# Mutations at an antibody–transposase interface

The starting design is an antibody Fv whose heavy and light chains both rest on the target, a transposase or one domain of it.

Target sequence: MIRIDSIWLATELMDMRAGTETALARVIAVFGAAKPHCAYLFANRRATRMKVLVHDGFGIWLAARRLNQGKFHWPGIRHGSEMQLDIEQLQALVLGLPWQRAGSSGAITRL

Starting design: VH: EVQLVQSGPELKKPGASVKVSCKASGYTFTYMAINWVRQAPGQGLEWMGWIIDGLDKTTYADDFKGRFVFSLDTSVSTAYLQISSLKAEDTAVYYCERPGPDSNWGQGTLVTVSS VL: DIQVTQSPSSLSASVGDRVTITCITSTDIGSFLNWYQQKPGKVPKLLISGASNLRPGVPSRFSGSGSGTDFTLTISSLQPEDVATYYCLQLYGDPSTFGQGTKVEIK

Co-folded model of the target and the binder:
Amino acid sequence: MIRIDSIWLATELMDMRAGTETALARVIAVFGAAKPHCAYLFANRRATRMKVLVHDGFGIWLAARRLNQGKFHWPGIRHGSEMQLDIEQLQALVLGLPWQRAGSSGAITRL
Amino acid sequence: EVQLVQSGPELKKPGASVKVSCKASGYTFTYMAINWVRQAPGQGLEWMGWIIDGLDKTTYADDFKGRFVFSLDTSVSTAYLQISSLKAEDTAVYYCERPGPDSNWGQGTLVTVSS
Amino acid sequence: DIQVTQSPSSLSASVGDRVTITCITSTDIGSFLNWYQQKPGKVPKLLISGASNLRPGVPSRFSGSGSGTDFTLTISSLQPEDVATYYCLQLYGDPSTFGQGTKVEIK
Repeated sequence: MIRIDSIWLATELMDMRAGTETALARVIAVFGAAKPHCAYLFANRRATRMKVLVHDGFGIWLAARRLNQGKFHWPGIRHGSEMQLDIEQLQALVLGLPWQRAGSSGAITRL
Repeated sequence: EVQLVQSGPELKKPGASVKVSCKASGYTFTYMAINWVRQAPGQGLEWMGWIIDGLDKTTYADDFKGRFVFSLDTSVSTAYLQISSLKAEDTAVYYCERPGPDSNWGQGTLVTVSS
Repeated sequence: DIQVTQSPSSLSASVGDRVTITCITSTDIGSFLNWYQQKPGKVPKLLISGASNLRPGVPSRFSGSGSGTDFTLTISSLQPEDVATYYCLQLYGDPSTFGQGTKVEIK
């Protein structure tokens, strides 16, 4: 089991053809760092595909995800350039479900 | 209060070397990236490359492969740019920059190379 | 390397004019483009990140738009303090690439 302490979502869009080194450059452009035990999430413009760059303490890896139907509920630019998620929010996000519900686990906006 | 403070201006002769320092304060330097940017007198910005702590990753743009070396000393939160075998065309202001949402630029270091 | 073509290279406009600066990239870079302002004798300053994210403290007359290959910086009502050179930077590729800059002057 890979330990992940923090989950960060970028509102900046990424072309999904990016490889691991290109995705790392994206993480640095948005977050300024690639910290161990952190996951960094990006989506395409249509929010039909997403990528996750993970630093697991020993290295980095990149996972890609596509929904057969529907879209990821990706926050728009008015929510800032990045947001922090908890695990329940991530689980809902990757299933294409709403995750920013009022009165539940709120999104953490990093400004 | 993130701050990047660079070393002072340098006047050098062709063939010499110079080492520009860029000290970070106001944040944890570990796992952070530093970009280096050159600006020759009257010219535009040139992206030179970047270095990141903790991932053994350094990239140089093509024009800066060879004589230009980036390094880090995380114990003193300082990034370095070393230029060897200086040429007159290396005369420029050299900036360090912290990328990302808290983007911050050092004040620049003028390196003048003249015979 | 990803090529960035910035236009115009210079412009003069009157106070209050709408100013538009464009950057076109050689490949689709999503929204990984920053805009920087460099006033005469000063260090560059990040104005807009991710093509359209206005940085805190930057006047609302500045805006950015575009994705893919075509990007625009707009100053809705040019002010005297906006005299500067403006640069775009693509952050998609490694290495990154600056546009050549656009010098903005008051007529």

Numbering runs sequentially along each chain rather than by an antibody scheme. Every structure and outcome here is computed, not measured.

Heavy Y31 and A33 in CDR-H1 form backbone hydrogen bonds with target A34 and G32, respectively. In CDR-H2, heavy W50 and I52 lie against target I28, heavy L55 meets target L24, H55 and I60, and heavy K57 forms a salt bridge with target E21. Heavy P101 in CDR-H3 touches target F31 and E82. Light F32 sits among target L13, M14, R26, A29, V30 and F42, while light Y92 contacts target D15 and R26.

Each candidate is built on and compared with the reference, the best design so far.

## Heavy M32Y

With heavy M32Y, is the binder predicted to hold the target more firmly?

Result: Yes, more firmly, and this candidate becomes the reference. Methionine touches only target A33, whereas tyrosine spans target G32, A33 and K35. The broad ring probably covers this loop better. Elsewhere, light N53 gains target G80 and heavy I52 loses target I28.

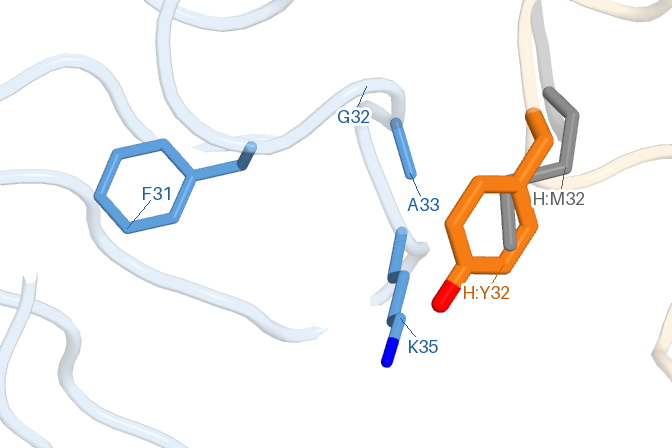
Heavy M32Y beside target F31, G32, A33 and K35, with the old side chain gray, the new one orange and target residues blue. Here and below, any dashes link polar atoms that lie close in one sampled model; the text counts only contacts that most of the models share.

## Light F32Y and light R55W

With light F32Y and R55W, is the modelled complex more or less stable?

Result: About equally stable, so the reference stays. The tyrosine hydrogen-bonds to the backbone of target L13 but gives up target M14, V30 and F42. Light R55 in CDR-L2 only grazes target S81, and tryptophan finds no lasting partner. Other losses, including a salt bridge from light D28 to target R45, may offset the new bond.

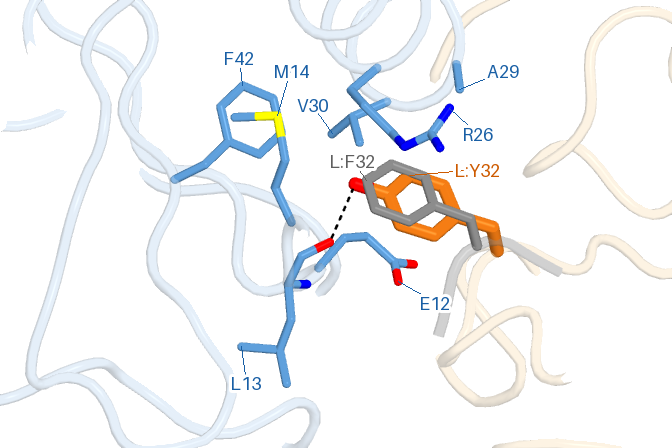
Light F32Y among target E12, L13, M14, R26, A29, V30 and F42.

## Light D94T

Does light D94T improve predicted binding?

Result: No, it is roughly neutral and is not kept. This CDR-L3 aspartate only brushes target A25, and threonine makes no consistent contact, so there seems little to gain or lose.

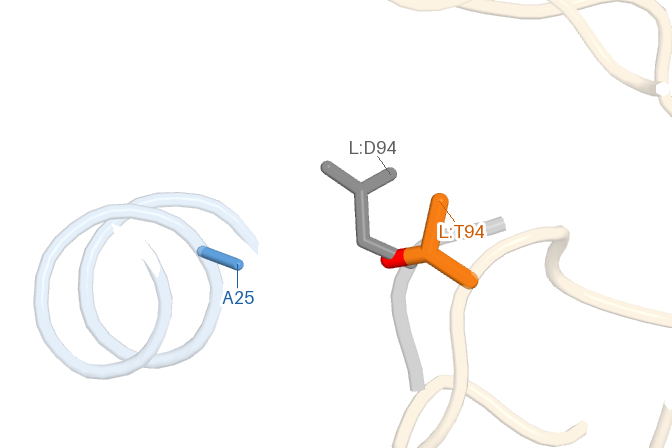
Light D94T near target A25.

## Light G30D and light F32Y

The budget covers only predicted gains in binding. Does light G30D with F32Y qualify?

Result: It qualifies; predicted binding rises, and both mutations enter the reference. Where glycine has no regular partner, light D30 touches target L13 and forms a salt bridge with target R45. Light Y32 again bonds to the backbone of target L13, this time keeping target V30. An acid facing arginine plausibly helps, but neither CDR-L1 mutation is tested alone.

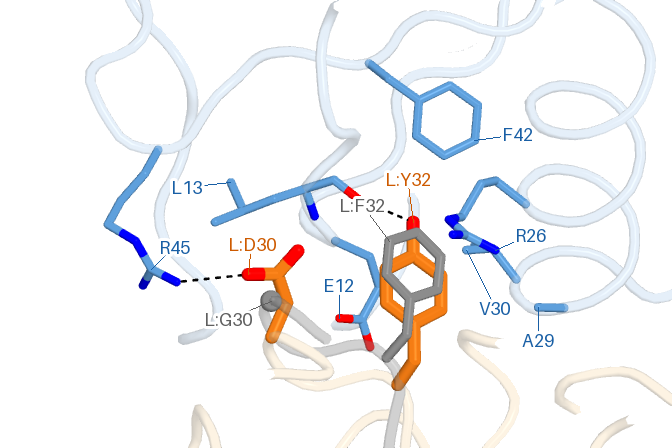
Light G30D and F32Y with target E12, L13, R26, A29, V30 and R45.

## Heavy Y31D

Is a binder carrying heavy Y31D expected to grip more firmly?

Result: No, about as firmly as before, and the reference is unchanged. Aspartate loses the ring's contact with target P36 but keeps target K35 and the hydrogen bond to target A34. That bond joins two backbones, which may explain the tolerance.

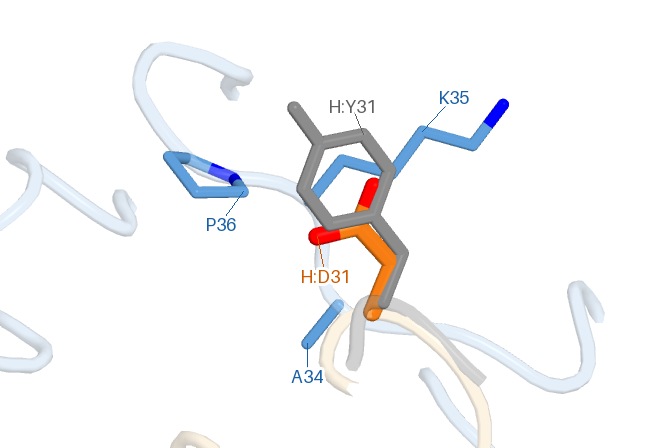
Heavy Y31D beside target A34, K35 and P36.

## Heavy G54S and light Y32F

Do heavy G54S and light Y32F make the predicted complex more or less stable?

Result: Less stable, so the pair is set aside. Unlike glycine, heavy S54 hydrogen-bonds to target A34 and H55. Light F32, lacking the hydroxyl, loses the bond to target L13 and contact with target A29 and V30. The light-chain losses may outweigh the new bonds, though this pair cannot separate the effects.

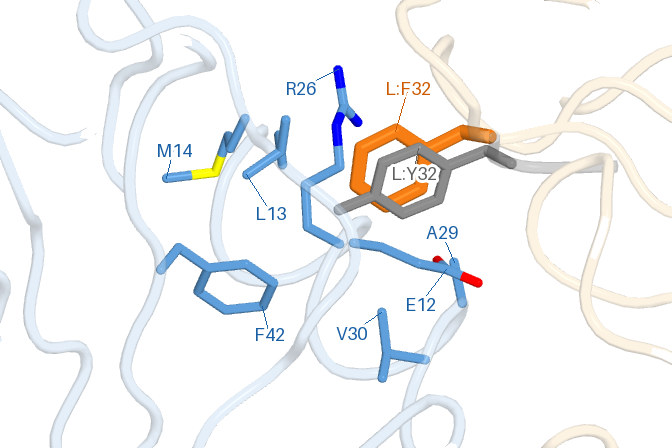
Light Y32F among target E12, L13, R26, A29 and V30.

## Heavy A33W and light S52M

Does heavy A33W with light S52M improve computed binding?

Result: No, it makes it far worse, and neither is kept. In the reference, heavy A33 lies backbone to backbone with target G32, while light S52 just skims target I77. The candidate cannot be placed reliably, so crowding by tryptophan is only a suspicion.

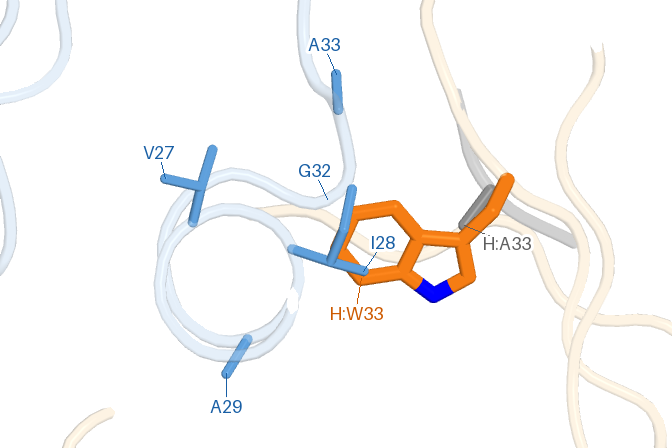
Heavy A33W, overlaid on the reference pose, with target V27, I28, A29, G32 and A33.

## Heavy Y32P

If only predicted improvements are worth making, does heavy Y32P qualify?

Result: It does not; predicted binding falls sharply, and tyrosine stays. No dependable binding geometry emerges. Proline removes the ring that covers target G32, A33 and K35, and its constrained backbone may disturb the hydrogen bonds on either side.

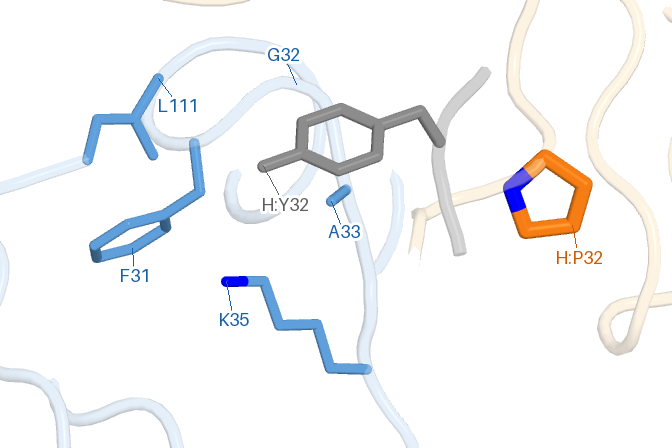
Heavy Y32P, overlaid on the reference pose, with target F31, G32, A33 and K35.

## Heavy G100I

With heavy G100I, does the modelled binder hold on more firmly?

Result: No, far less firmly, so glycine remains. This CDR-H3 residue lightly touches target F31 and G32, and there may be no room for a branched side chain. The candidate's position is too uncertain to confirm a clash.

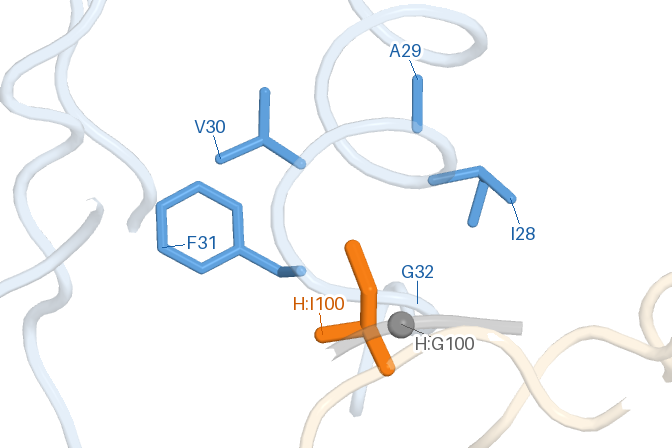
Heavy G100I beside target I28, A29, V30, F31 and G32.

## Heavy Y32M

If heavy Y32M goes in, is the computed complex more or less stable?

Result: Less stable, and the reference keeps tyrosine. Methionine hardly reaches target G32 and A33 and misses target K35. Although heavy I52 regains target I28, the reversal supports the value of a ring against this loop.

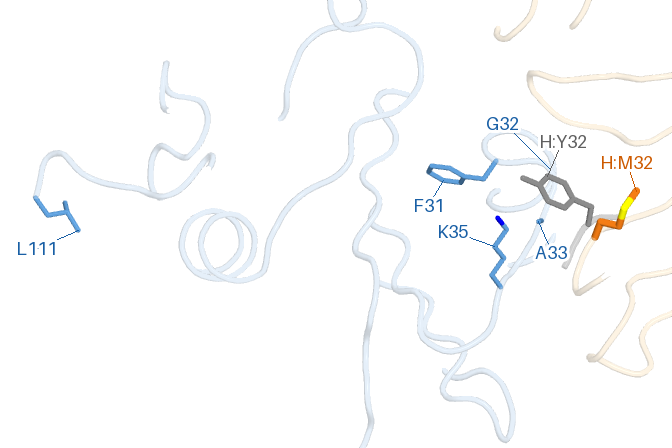
Heavy Y32M beside target F31, G32, A33 and K35.

## Heavy Y31F and heavy L55G

Do heavy Y31F and L55G improve predicted binding?

Result: No, they make it worse and are dropped. Phenylalanine preserves tyrosine's contacts with target A34, K35 and P36, but glycine gives up leucine's packing against target L24 and H55. The missing hydrophobic side chain is the likelier cause, although it is not tested separately.

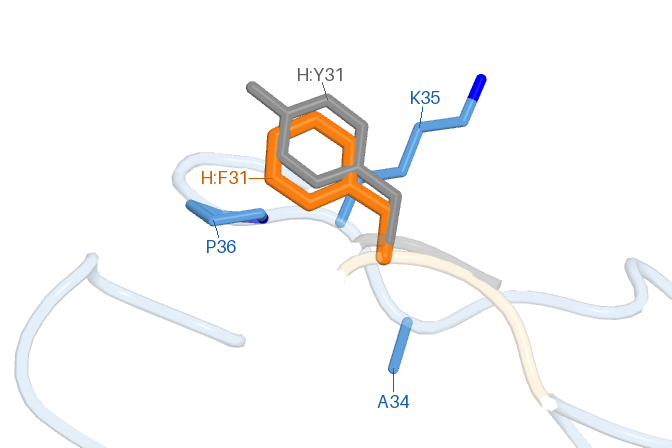
Heavy Y31F beside target A34, K35 and P36.

## Heavy K57Q and light Y32V

On a budget reserved for predicted gains, does heavy K57Q with light Y32V qualify?

Result: It does not; predicted binding goes down, and the reference stands. Glutamine trades the salt bridge with target E21 for a hydrogen bond to its backbone. Valine keeps only target E12, losing target L13, R26, A29 and V30. Both the lost charge and the lost ring could contribute.

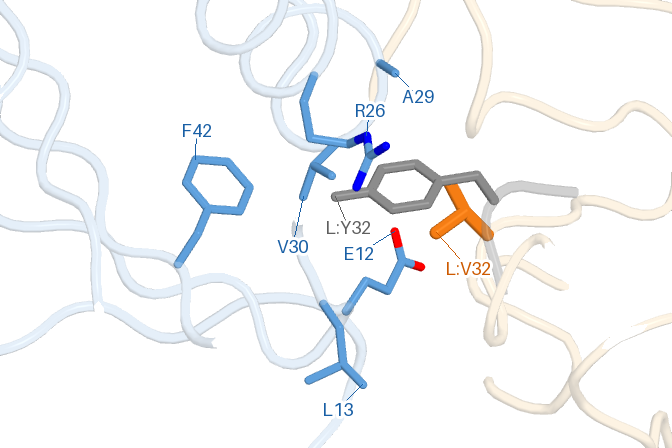
Light Y32V among target E12, L13, R26, A29, V30 and F42.

## Heavy G100L and light G50E

Are heavy G100L and light G50E predicted to give a firmer hold?

Result: No, a much weaker one, and neither is retained. Leucine presses against target G32, which glycine only brushes, and neighboring heavy P101 loses target F31. Light G50 scarcely meets target E12 and I77; glutamate reaches target V30 and hydrogen-bonds to target S81. However, both light E50 and D30 now sit near the negative target E12, so crowding and repulsion may act together.

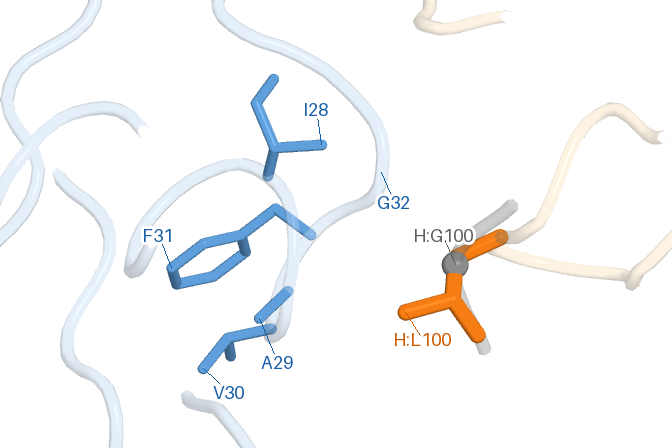
Heavy G100L beside target I28, A29, V30, F31 and G32.

## Heavy Y32P and light Y32F

With heavy Y32P and light Y32F, is the complex expected to be more or less stable?

Result: Far less stable, so both tyrosines stay. The pair removes the ring on target G32, A33 and K35 and the hydroxyl that bonds to target L13. The new contacts cannot be assigned with confidence, but heavy Y32P alone already produces a large loss.

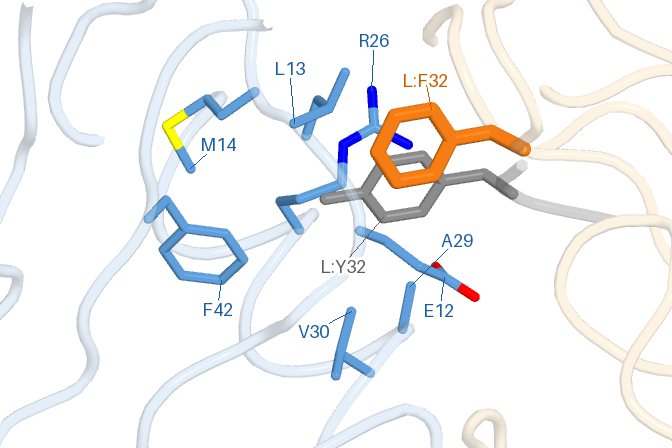
Light Y32F among target E12, L13, R26, A29 and V30.

## Heavy G100Y

Does heavy G100Y improve modelled binding?

Result: No, it makes it far worse and is discarded. There is no trustworthy arrangement to inspect. Together with the isoleucine and leucine candidates, this suggests that glycine's faint contact with target F31 and G32 marks a tight space rather than a pocket to fill.

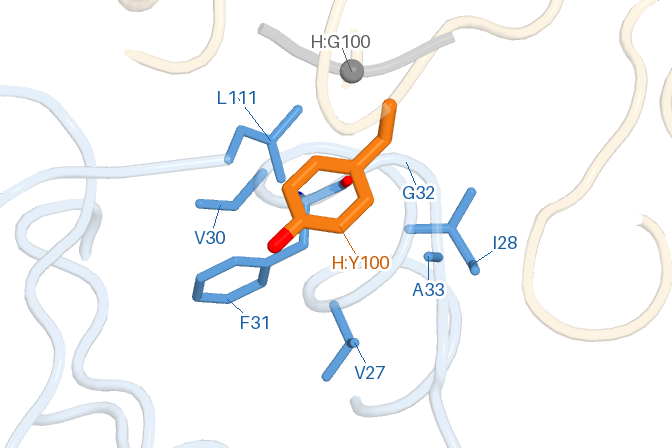
Heavy G100Y, overlaid on the reference pose, with target I28, V30, F31, G32 and A33.

## Heavy A33M and light N53I

Does heavy A33M with light N53I earn a place among predicted improvements?

Result: It does not; computed binding drops steeply, leaving the reference as it is. Heavy A33 normally bonds to target G32, and light N53 rests on target G80. Where their replacements sit is unclear. Both candidates that enlarge heavy A33 fare badly, suggesting limited room, but each carries a second mutation.

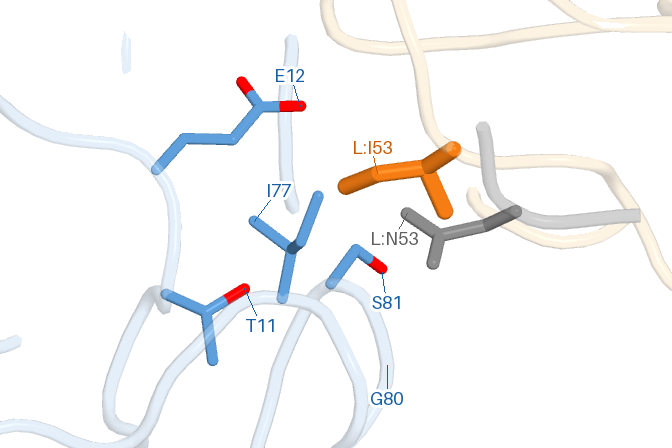
Light N53I near target T11, E12, I77, G80 and S81.

## Heavy Y31D and heavy G54S

With heavy Y31D and G54S, is the binder predicted to hold on more firmly?

Result: Yes, more firmly, and both join the reference. Heavy D31 keeps target A34 and K35 but releases target P36. Where glycine has no lasting contact, heavy S54 picks up target P36, hydrogen-bonds to the backbone of target A34 and uses its own backbone to bond with target H55. Heavy L55 exchanges target H55 for A34. Since heavy Y31D alone is neutral, the small polar serine probably supplies the gain, though it may depend on the aspartate.

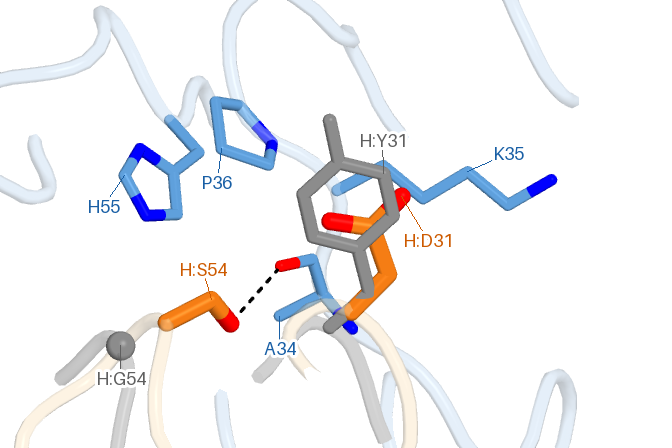
Heavy Y31D and G54S with target A34, K35, P36 and H55.

## Heavy T30S

Does heavy T30S leave the modelled complex more or less stable?

Result: About equally stable, so threonine stays. Neither side chain at this CDR-H1 position engages the target consistently, and a few CDR-H2 contacts shift with no clear net effect.

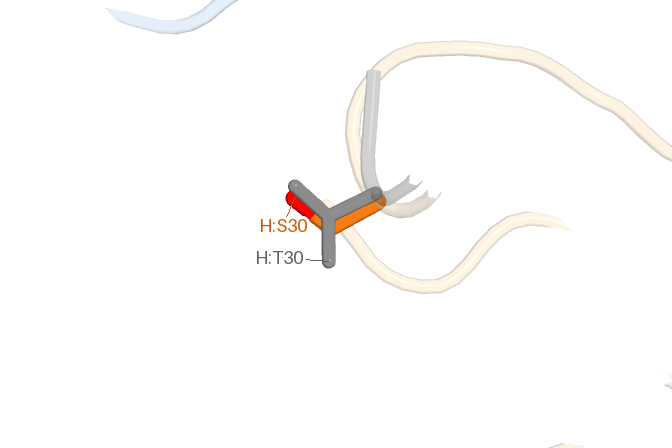
Heavy T30S, with no target residue close enough to draw.

## The resulting design

The overall best design carries heavy Y31D, M32Y and G54S with light G30D and F32Y. It is predicted to bind far better than the start, although confidence in its interface is only moderate.

Final design: VH: EVQLVQSGPELKKPGASVKVSCKASGYTFTDYAINWVRQAPGQGLEWMGWIIDSLDKTTYADDFKGRFVFSLDTSVSTAYLQISSLKAEDTAVYYCERPGPDSNWGQGTLVTVSS VL: DIQVTQSPSSLSASVGDRVTITCITSTDIDSYLNWYQQKPGKVPKLLISGASNLRPGVPSRFSGSGSGTDFTLTISSLQPEDVATYYCLQLYGDPSTFGQGTKVEIK

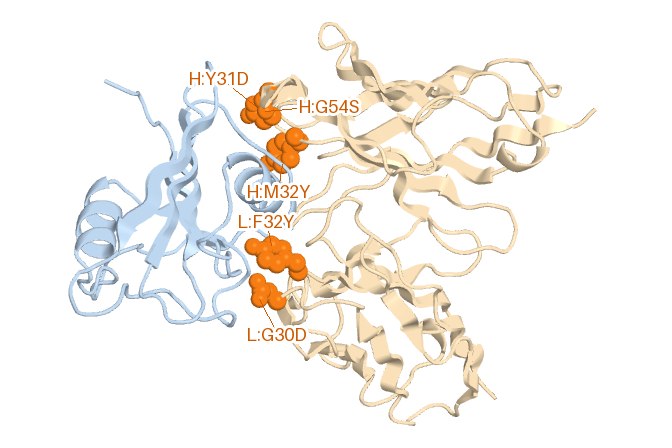
The whole final complex, with the target pale blue, the binder pale orange and side chains that differ from the start as orange spheres.

## What this target wants from a binder

The predictions favor a close fit along the target loop from G32 to P36: backbone hydrogen bonds from heavy positions 31 and 33, a tyrosine at heavy 32, and a small hydrogen-bonding serine at heavy 54, here paired with heavy D31. On the light chain, they favor tyrosine at 32, spanning target E12, L13, R26, A29 and V30, together with an acid at 30 facing target R45. Hydrophobic packing by heavy W50, L55 and P101 and the salt bridge from heavy K57 to target E21 support the modelled interface.

The predictions argue most clearly against proline at heavy 32 and bulk at heavy 100. With less certainty, because the mutations come in pairs, they also disfavor enlarging heavy A33, stripping the side chain from heavy L55, removing the ring or hydroxyl of light Y32, and placing an acid at light 50 beside target E12.